# Substitutions in a minibinder against Deinococcus alkaline-shock protein

Target, alkaline-shock protein from Deinococcus: MLNISKDVIIGIAGFTLQNVSGVKSPTKTIKVDREQDQVSLDLGLTISYGANLLKLCSEVQRSVAENIELMTGLKVRAVNVTVQSVVE

Starting binder: QSRPYGKITFLHDAIKGYFSGDKERGKKYLDYISKDLRKDADEGEVDEEDVEELEELIEELKEAYDEDEPDEDLIEELEDEINEVINRIFRKAQ

Here is the predicted structure of the unmutated complex.
């Protein structure tokens, strides 16, 4: 397995967030904790007014976890999501 | 899949700080949150009793907003209670 840096993992998460409808500003709050071949992420989100909160946050969790696992081969233990702001 | 992906947390300040000084926008966003979670409850995805509690608290907060001289301590208490209920809803839903 290639040596995957935290910056690569952050980049994949940020790119994934840009493509989730209803996420306005996939912000500077992307924290990665890595132990060997497993990672956990903490994400802070700005969400569009009108989005379905539970479904959107769940889609973020799923999409970020799947893309990281697909692109790096690492196992994602958790994607913790905090709704920090709702905007129009 | 029913794989738990991690926690979902809603920060009270996400809507309080945005709506400071605009009561009608605040009511609009409280209504959005309650209707969104009510739809989830009707579909069986979140706890019905928690959403009932949320709806009651939101109505109380809207009434507190409409007082001639709003009680800021009551408003803060209601906002905190609403945030706790929302996060309980998310915790139970995963």
């Amino acid at each position: 397995m290639l040596n995957i840096s935290k910056d690569v993992i952050i980049g994949i998460a940020g790119f994934t967030l840009q493509n989730v409808s209803g996420v306005k500003s996939p912000t500077k709050t992307i924290k990665v904790d890595r132990e060997q071949d497993q990672v956990s992420l903490d994400l802070g989100l700005t969400i569009s007014y009108g989005a379905n909160l539970l479904k959107l946050c769940s889609e973020v969790q799923r999409s970020v976890a799947e893309n990281i696992e697909l692109m790096t081969g690492l196992k994602v233990r958790a994607v913790n999501v905090t709704v920090q702001s709702v905007v129009e | 899949q029913s794989r738990p992906y991690g926690k979902i947390t809603f920060l009270h300040d996400a809507i309080k700080g945005y709506f400071s000084g605009d009561k009608e926008r605040g009511k609009k966003y409280l209504d959005y949150i309650s209707k969104d979670l009510r739809k989830d409850a009707d579909e069986g995805e979140v706890d019905e009793e928690d959403v009932e509690e949320l709806e009651e608290l939101i109505e109380e907060l809207k009434e507190a907003y409409d007082e001639d001289e709003p009680d800021e301590d009551l408003i803060e208490e209601l906002e905190d209670e609403i945030n706790e209920v929302i996060n309980r809803i998310f915790r139970k839903a995963q």

All structures and binding outcomes here were computed, with no affinity measurements behind them.

## Arg25 to Trp

Binder Arg25, in helix 2, had no stable target contact. Tryptophan there was predicted to be harmful. The new ring only grazed target Val86, which did not explain the decline.

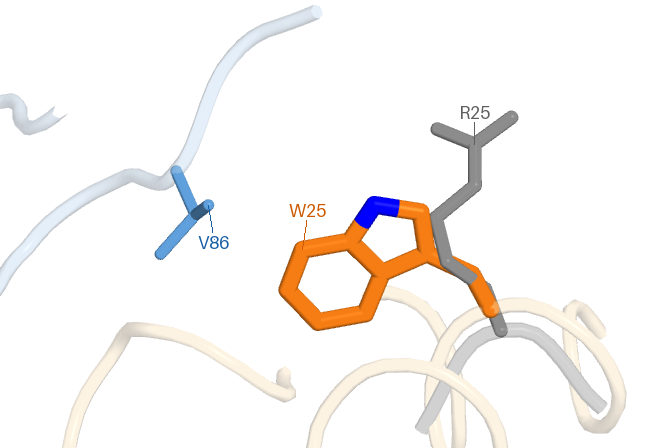
Arg25 to Trp near target Val86, with the old binder overlaid on the new pose (old side chain gray, new orange, target blue). The close-ups each come from a single predicted structure, whose polar contacts are dashed; the discussion ignores those that don't recur across predictions.

## Tyr32 to Gln

Binder Tyr32, in helix 2, lay against target Tyr49, Gly50, Leu53 and Val86 and hydrogen-bonded to the Ala51 backbone. With glutamine, predicted binding was greatly reduced. Gln32 reached only target Gly50, and binder Asp36 and Asp40 lost hydrogen bonds. New contacts elsewhere apparently could not replace the ring's broad packing.

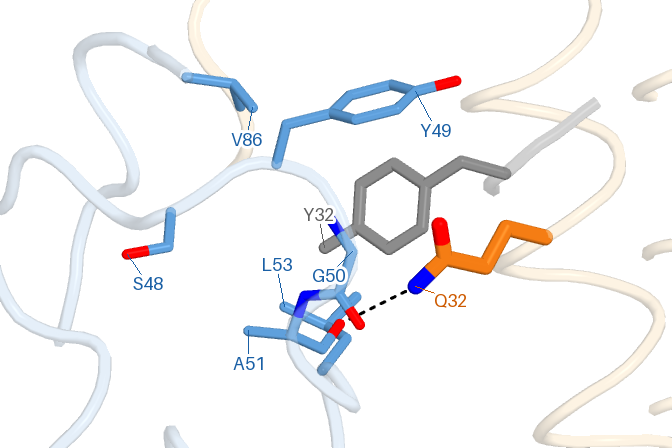
Tyr32 to Gln among target Tyr49, Gly50, Leu53 and Val86.

## Glu43 to Val

Binder Glu43, in helix 2, made no lasting target contact. Valine left predicted binding about unchanged. It made none either, suggesting a peripheral position, and was not kept.

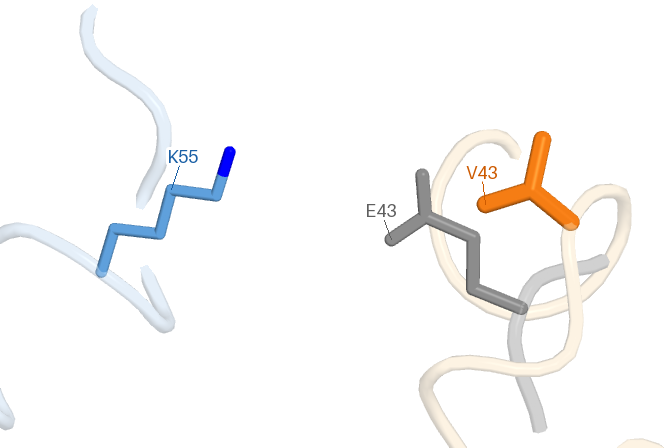
Glu43 to Val near target Lys55.

## Leu11 to Ser

Binder Leu11, in the loop after the strand, had no consistent target partner. Serine was predicted to be helpful, and this mutant became the current lead. Ser11 touched target Gln84 and formed a backbone hydrogen bond with Val83. A small polar residue may suit this strand end, although that bond does not require serine.

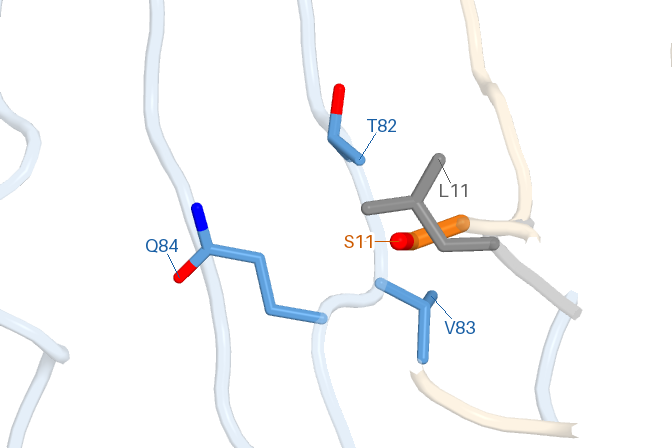
Leu11 to Ser beside target Thr82, Val83 and Gln84.

## Asp36 to Tyr

Binder Asp36, in helix 2, hydrogen-bonded to target Asn52 and the Leu53 backbone. Tyrosine sharply reduced predicted binding. It still touched target Asn52 but bonded to the Gly50 backbone instead, probably being too long to reproduce aspartate's geometry.

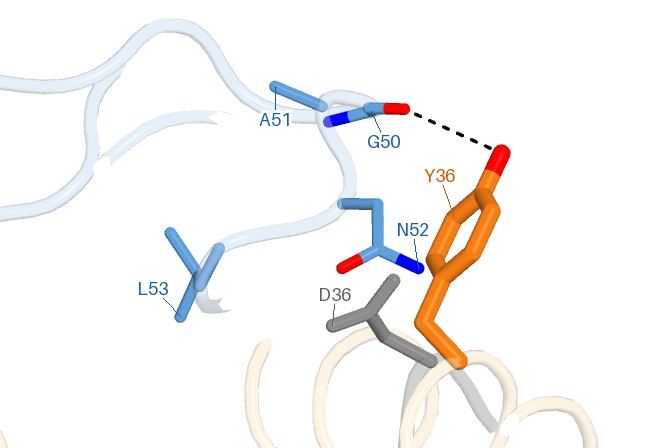
Asp36 to Tyr beside target Gly50, Asn52 and Leu53.

## Tyr32 to Leu

In the current lead, binder Tyr32 covered target Tyr49, Gly50, Ala51, Leu53 and Val86. Leucine was predicted to be very harmful. It touched only target Tyr49 and lacked a hydroxyl for the Ala51 bond, suggesting that hydrophobicity alone was insufficient.

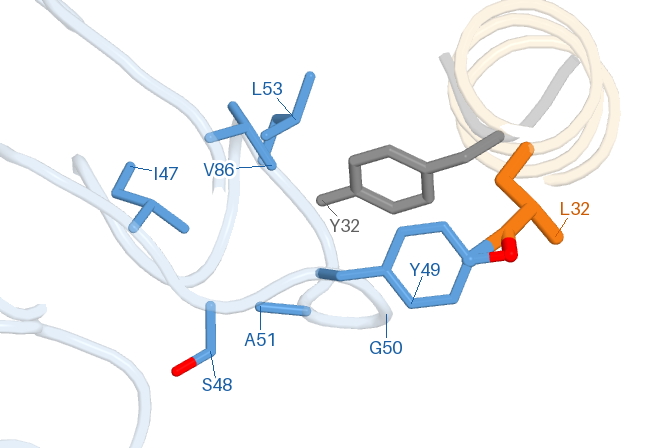
Tyr32 to Leu among target Tyr49, Ala51, Leu53 and Val86.

## Tyr5 to Leu

Binder Tyr5, in the opening loop, rested on target Gln61, Arg62 and Ala65 and paired backbones with Val79. The substitution was predicted to be harmless but was not retained. Leucine lost only target Ala65, so the ring seemed dispensable.

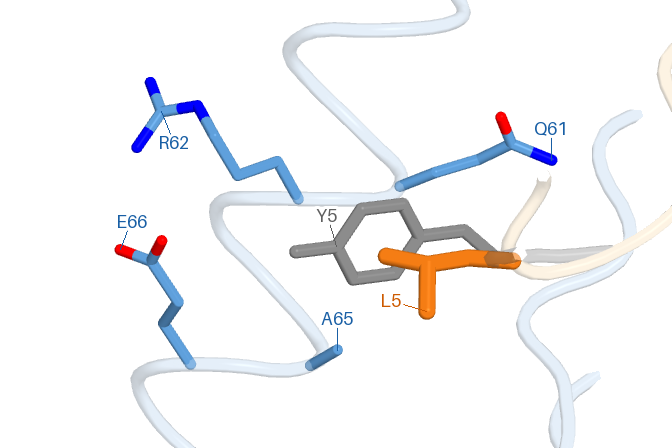
Tyr5 to Leu beside target Gln61, Arg62 and Ala65.

## Lys7 to Pro, Tyr32 to Asp, Ile33 to Tyr, Asp40 to Ser

The backbone of binder loop residue Lys7 bonded to target Gln61, Asn80 and Val81. In helix 2, Tyr32 covered the target's Tyr49 loop, Ile33 touched target Leu53, and Asp40 bonded to target Asn52. Predicted binding was severely reduced. Asp32 and Ser40 disengaged, Pro7 kept only the Val81 hydrogen bond, and Tyr33 still met Leu53. Losing Tyr32 probably contributed, though no substitution was isolated.

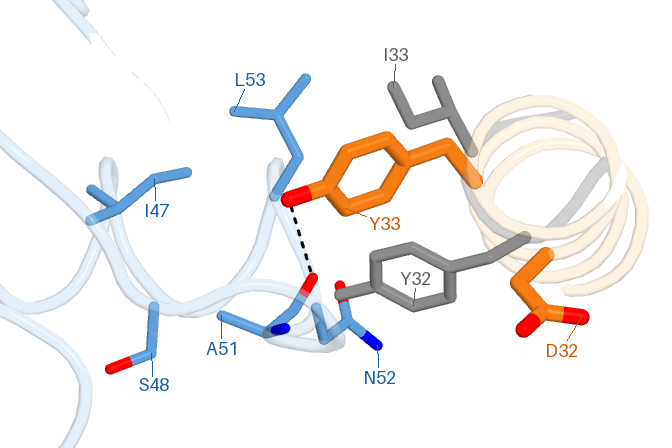
Tyr32 to Asp and Ile33 to Tyr near target Ala51 and Leu53, with the old binder overlaid on the new pose.

## Ser11 to Leu, Asp36 to Asn, Glu45 to Leu, Glu79 to Gln

Binder Ser11 met target Val83 and Gln84, and binder Asp36 bonded to target Asn52 and Leu53. The binder's loop residue Glu45 brushed target Lys55, while its helix 4 Glu79 had no partner. Together the substitutions were predicted to be strongly harmful. Leu11 kept serine's contacts, Asn36 exchanged the Asn52 bond for one to target Ala51, and binder Arg3 lost its salt bridge to target Glu69. Reverting Ser11 and altering Asp36 may both have mattered.

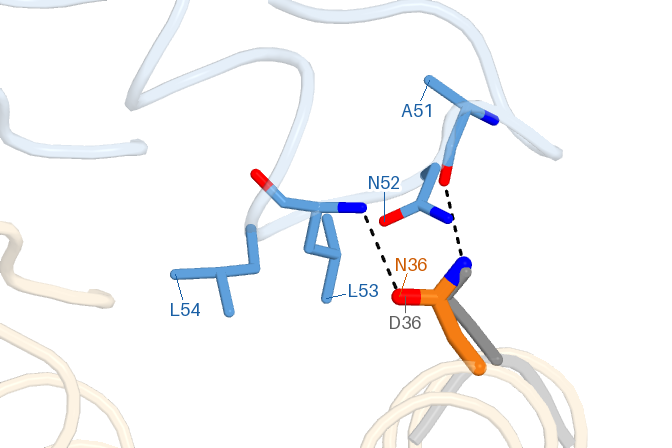
Asp36 to Asn beside target Ala51, Asn52 and Leu53.

## Tyr5 to Arg, Ala14 to Tyr, Tyr18 to Met, Tyr32 to Glu

Binder Tyr5 lay on the target helix and binder Tyr32 on the target's Tyr49 loop. In helix 1, Ala14 and Tyr18 skimmed the target's Val83 to Val86 stretch. This mutant's predicted binding was much reduced. Tyr14 packed extensively, including against target Ile47 and Leu53, but Arg5 kept only its backbone bond, and Met18 and Glu32 disengaged. The losses apparently outweighed the added packing.

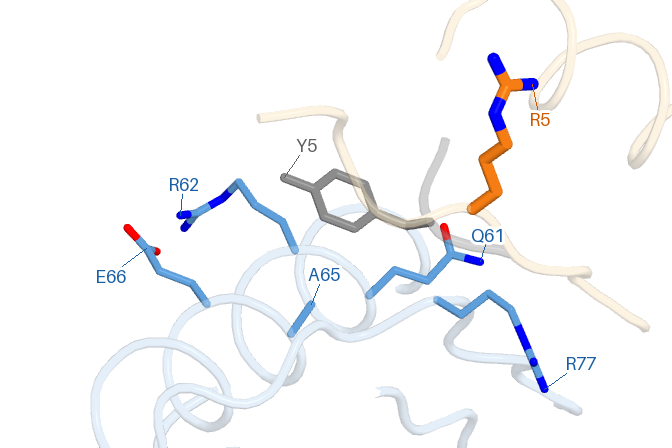
Tyr5 to Arg near target Gln61, Arg62 and Ala65.

## Lys28 to Trp

Binder Lys28, in helix 2, leaned on target Tyr49 and formed a salt bridge with Glu88. Tryptophan reduced predicted binding. It preserved the packing, while the bridge passed to binder Arg25, suggesting that the charge served better at position 28.

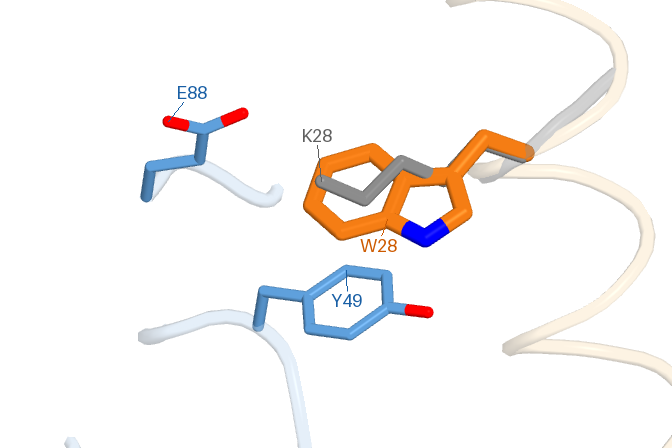
Lys28 to Trp beside target Tyr49 and Glu88.

## Ser11 to Gln, Tyr29 to Asp, Asp36 to Leu, Ala93 to Met

Binder Ser11 and Asp36 bonded to target Val83 and the Asn52 region, respectively. Helix 2's Tyr29 touched target Tyr49 and bonded to Glu88, and helix 4's Ala93 touched target Leu54. The combination was predicted to be very harmful. Gln11 kept the backbone bond and Met93 the packing, but Asp29 and Leu36 made only glancing contacts, a likely source of the decline.

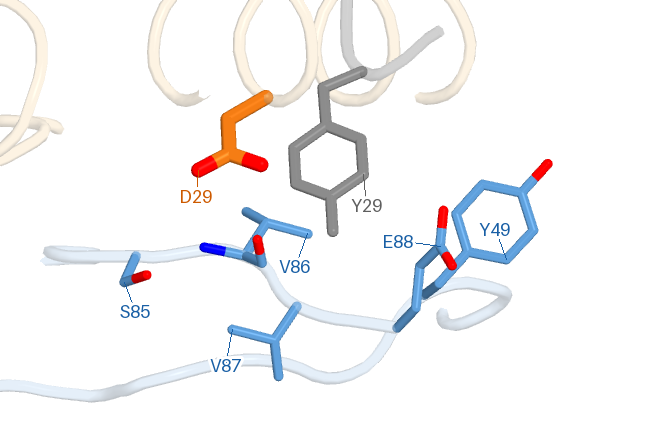
Tyr29 to Asp near target Tyr49, Val86 and Glu88.

## Lys7 to Arg, Phe10 to Asp, Lys28 to Glu, Tyr29 to Asp

Binder Lys7 paired with target Val81, and strand residue Phe10 touched target Val83. Binder Lys28 and Tyr29 both met target Tyr49 and Glu88. Predicted binding was drastically reduced. The binder could not be placed reliably, leaving its contacts unknown. Lost aromatic packing and repulsion from target Glu88 were plausible causes.

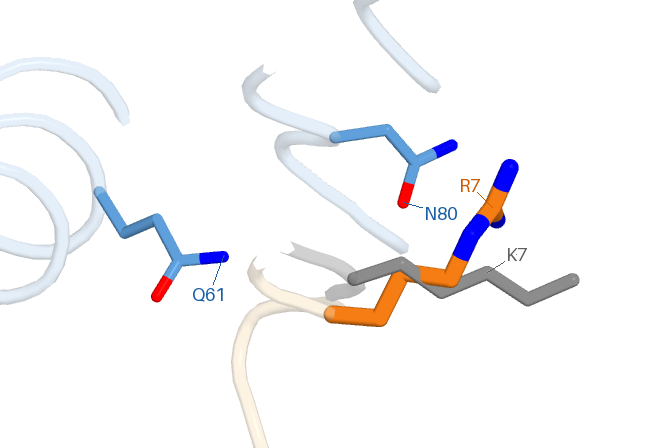
Lys7 to Arg with target Gln61 and Asn80.

## Lys7 to Arg

Binder Lys7 bonded through its backbone to target Gln61, Asn80 and Val81. Alone, arginine was predicted to be harmless, and the current lead stood. All those bonds persisted, suggesting that the preceding mutant suffered from its other substitutions.

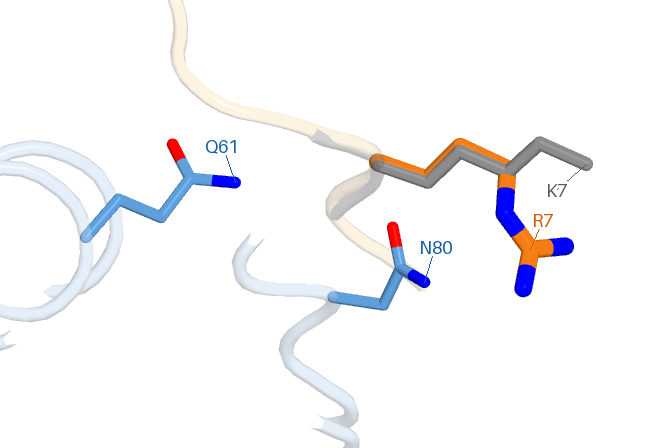
Lys7 to Arg alone, beside target Gln61 and Asn80.

## Arg3 to Lys, Lys7 to His, Ser11 to Leu, Asp36 to Thr

Binder loop residue Arg3 engaged target Glu69 and the Val76 backbone. Binder Lys7 and Ser11 paired with the target strand, and binder Asp36 held target Asn52 and Leu53. The set greatly reduced predicted binding. His7 added a bond to target Asn80 and Leu11 kept serine's contacts, but Lys3 disengaged and Thr36 lost Asn52. Those losses and the reversion at position 11 may have combined.

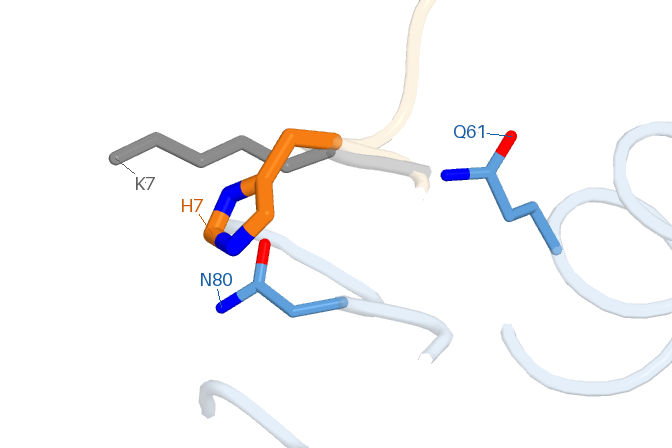
Lys7 to His beside target Gln61 and Asn80.

## Lys28 to Val, Tyr32 to Trp, Ile33 to Ala, Phe90 to Val

Binder Lys28 bridged to target Glu88, binder Tyr32 and Ile33 shared target Leu53, and helix 4's Phe90 brushed target Leu53 and Leu54. These changes were predicted to be highly harmful. Val90 settled against Leu54, but Val28 lost the bridge, Ala33 scarcely reached Leu53, and Trp32 met only target Gly50 and Ala51, without hydrogen bonding. Helix 2 probably fitted less closely.

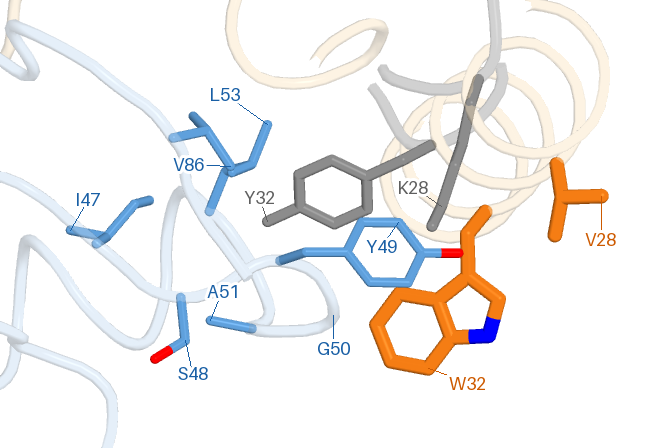
Tyr32 to Trp and Lys28 to Val near target Tyr49, Gly50, Ala51 and Leu53.

## Lys7 to Ser, Tyr18 to Phe, Lys28 to Arg, Glu43 to Arg

Binder Lys7 bonded only through its backbone, and binder Lys28 met target Tyr49 and Glu88. Binder Tyr18 and Glu43 grazed target Val86 and Lys55, respectively. Predicted binding was improved, making this mutant the current lead. Ser7 added a hydrogen bond to target Asn80, Phe18 nestled against Val86, and Arg28 kept lysine's partners. Binder Ile8 also reached target Leu54. These gains plausibly outweighed placing Arg43 near the positive Lys55, but none could be credited alone.

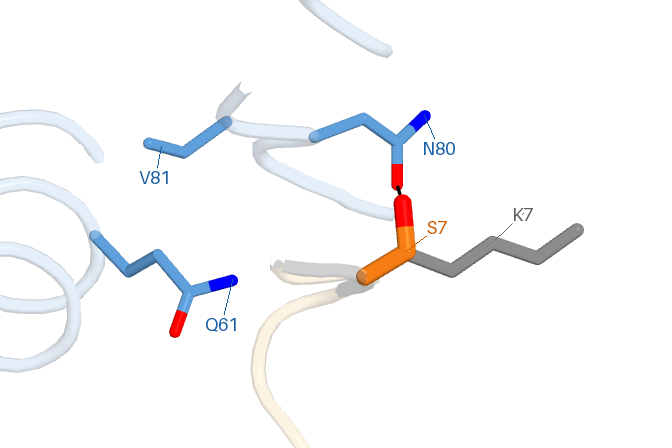
Lys7 to Ser beside target Gln61, Asn80 and Val81.

## Arg43 to Glu

Binder Arg43 sat near the like-charged target Lys55. Restoring glutamate left predicted binding essentially unchanged, so arginine stayed. Glu43 hardly reached Lys55, and binder Ile8 lost target Leu54. Charge here seemed to matter little.

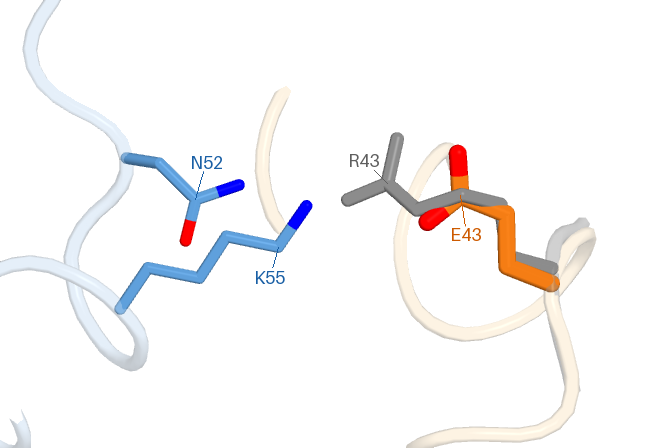
Arg43 to Glu near target Asn52 and Lys55.

## The final design and what the predictions favored

The best design carried Lys7 to Ser, Leu11 to Ser, Tyr18 to Phe, Lys28 to Arg and Glu43 to Arg. Its predicted binding was greatly improved over the start, with a confidently modelled interface.

Final binder: QSRPYGSITFSHDAIKGFFSGDKERGKRYLDYISKDLRKDADRGEVDEEDVEELEELIEELKEAYDEDEPDEDLIEELEDEINEVINRIFRKAQ

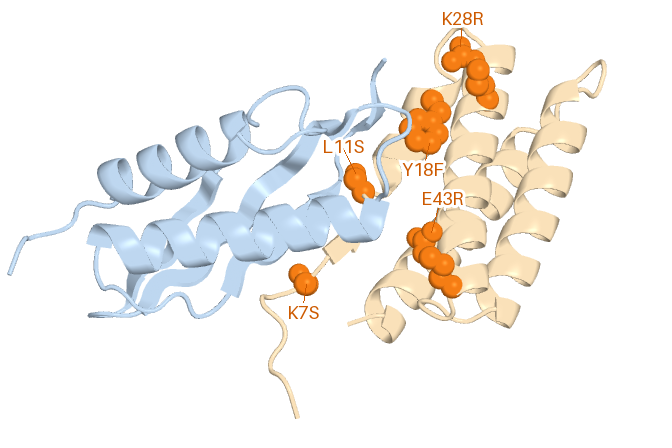
The final complex, with the target pale blue, the binder pale orange and side chains changed from the start as orange spheres.

The predictions favored a binder whose residues 5 to 11 paired backbones with target Val79, Val81 and Val83, with hydrophobic Ile8 and Phe10 alongside. Positions 5 and 7 tolerated some variation, and serine was preferred to leucine at 11.

Binder helix 2 was more selective. The predictions favored tyrosine at 32, combining broad packing with a bond to target Ala51, and aspartate at 36, bonding to target Asn52 and Leu53. They also favored a long positive side chain at 28, facing target Tyr49 and Glu88. Binder Phe18, Tyr29, Ile33 and Phe90 added packing and Asp40 a hydrogen bond, though none was tested alone. Position 43 was permissive.

The substitutions to avoid, by these predictions, were glutamine or leucine at 32, a bulky ring at 36, tryptophan at 25 or 28, and combinations that replaced interface aromatics with acids.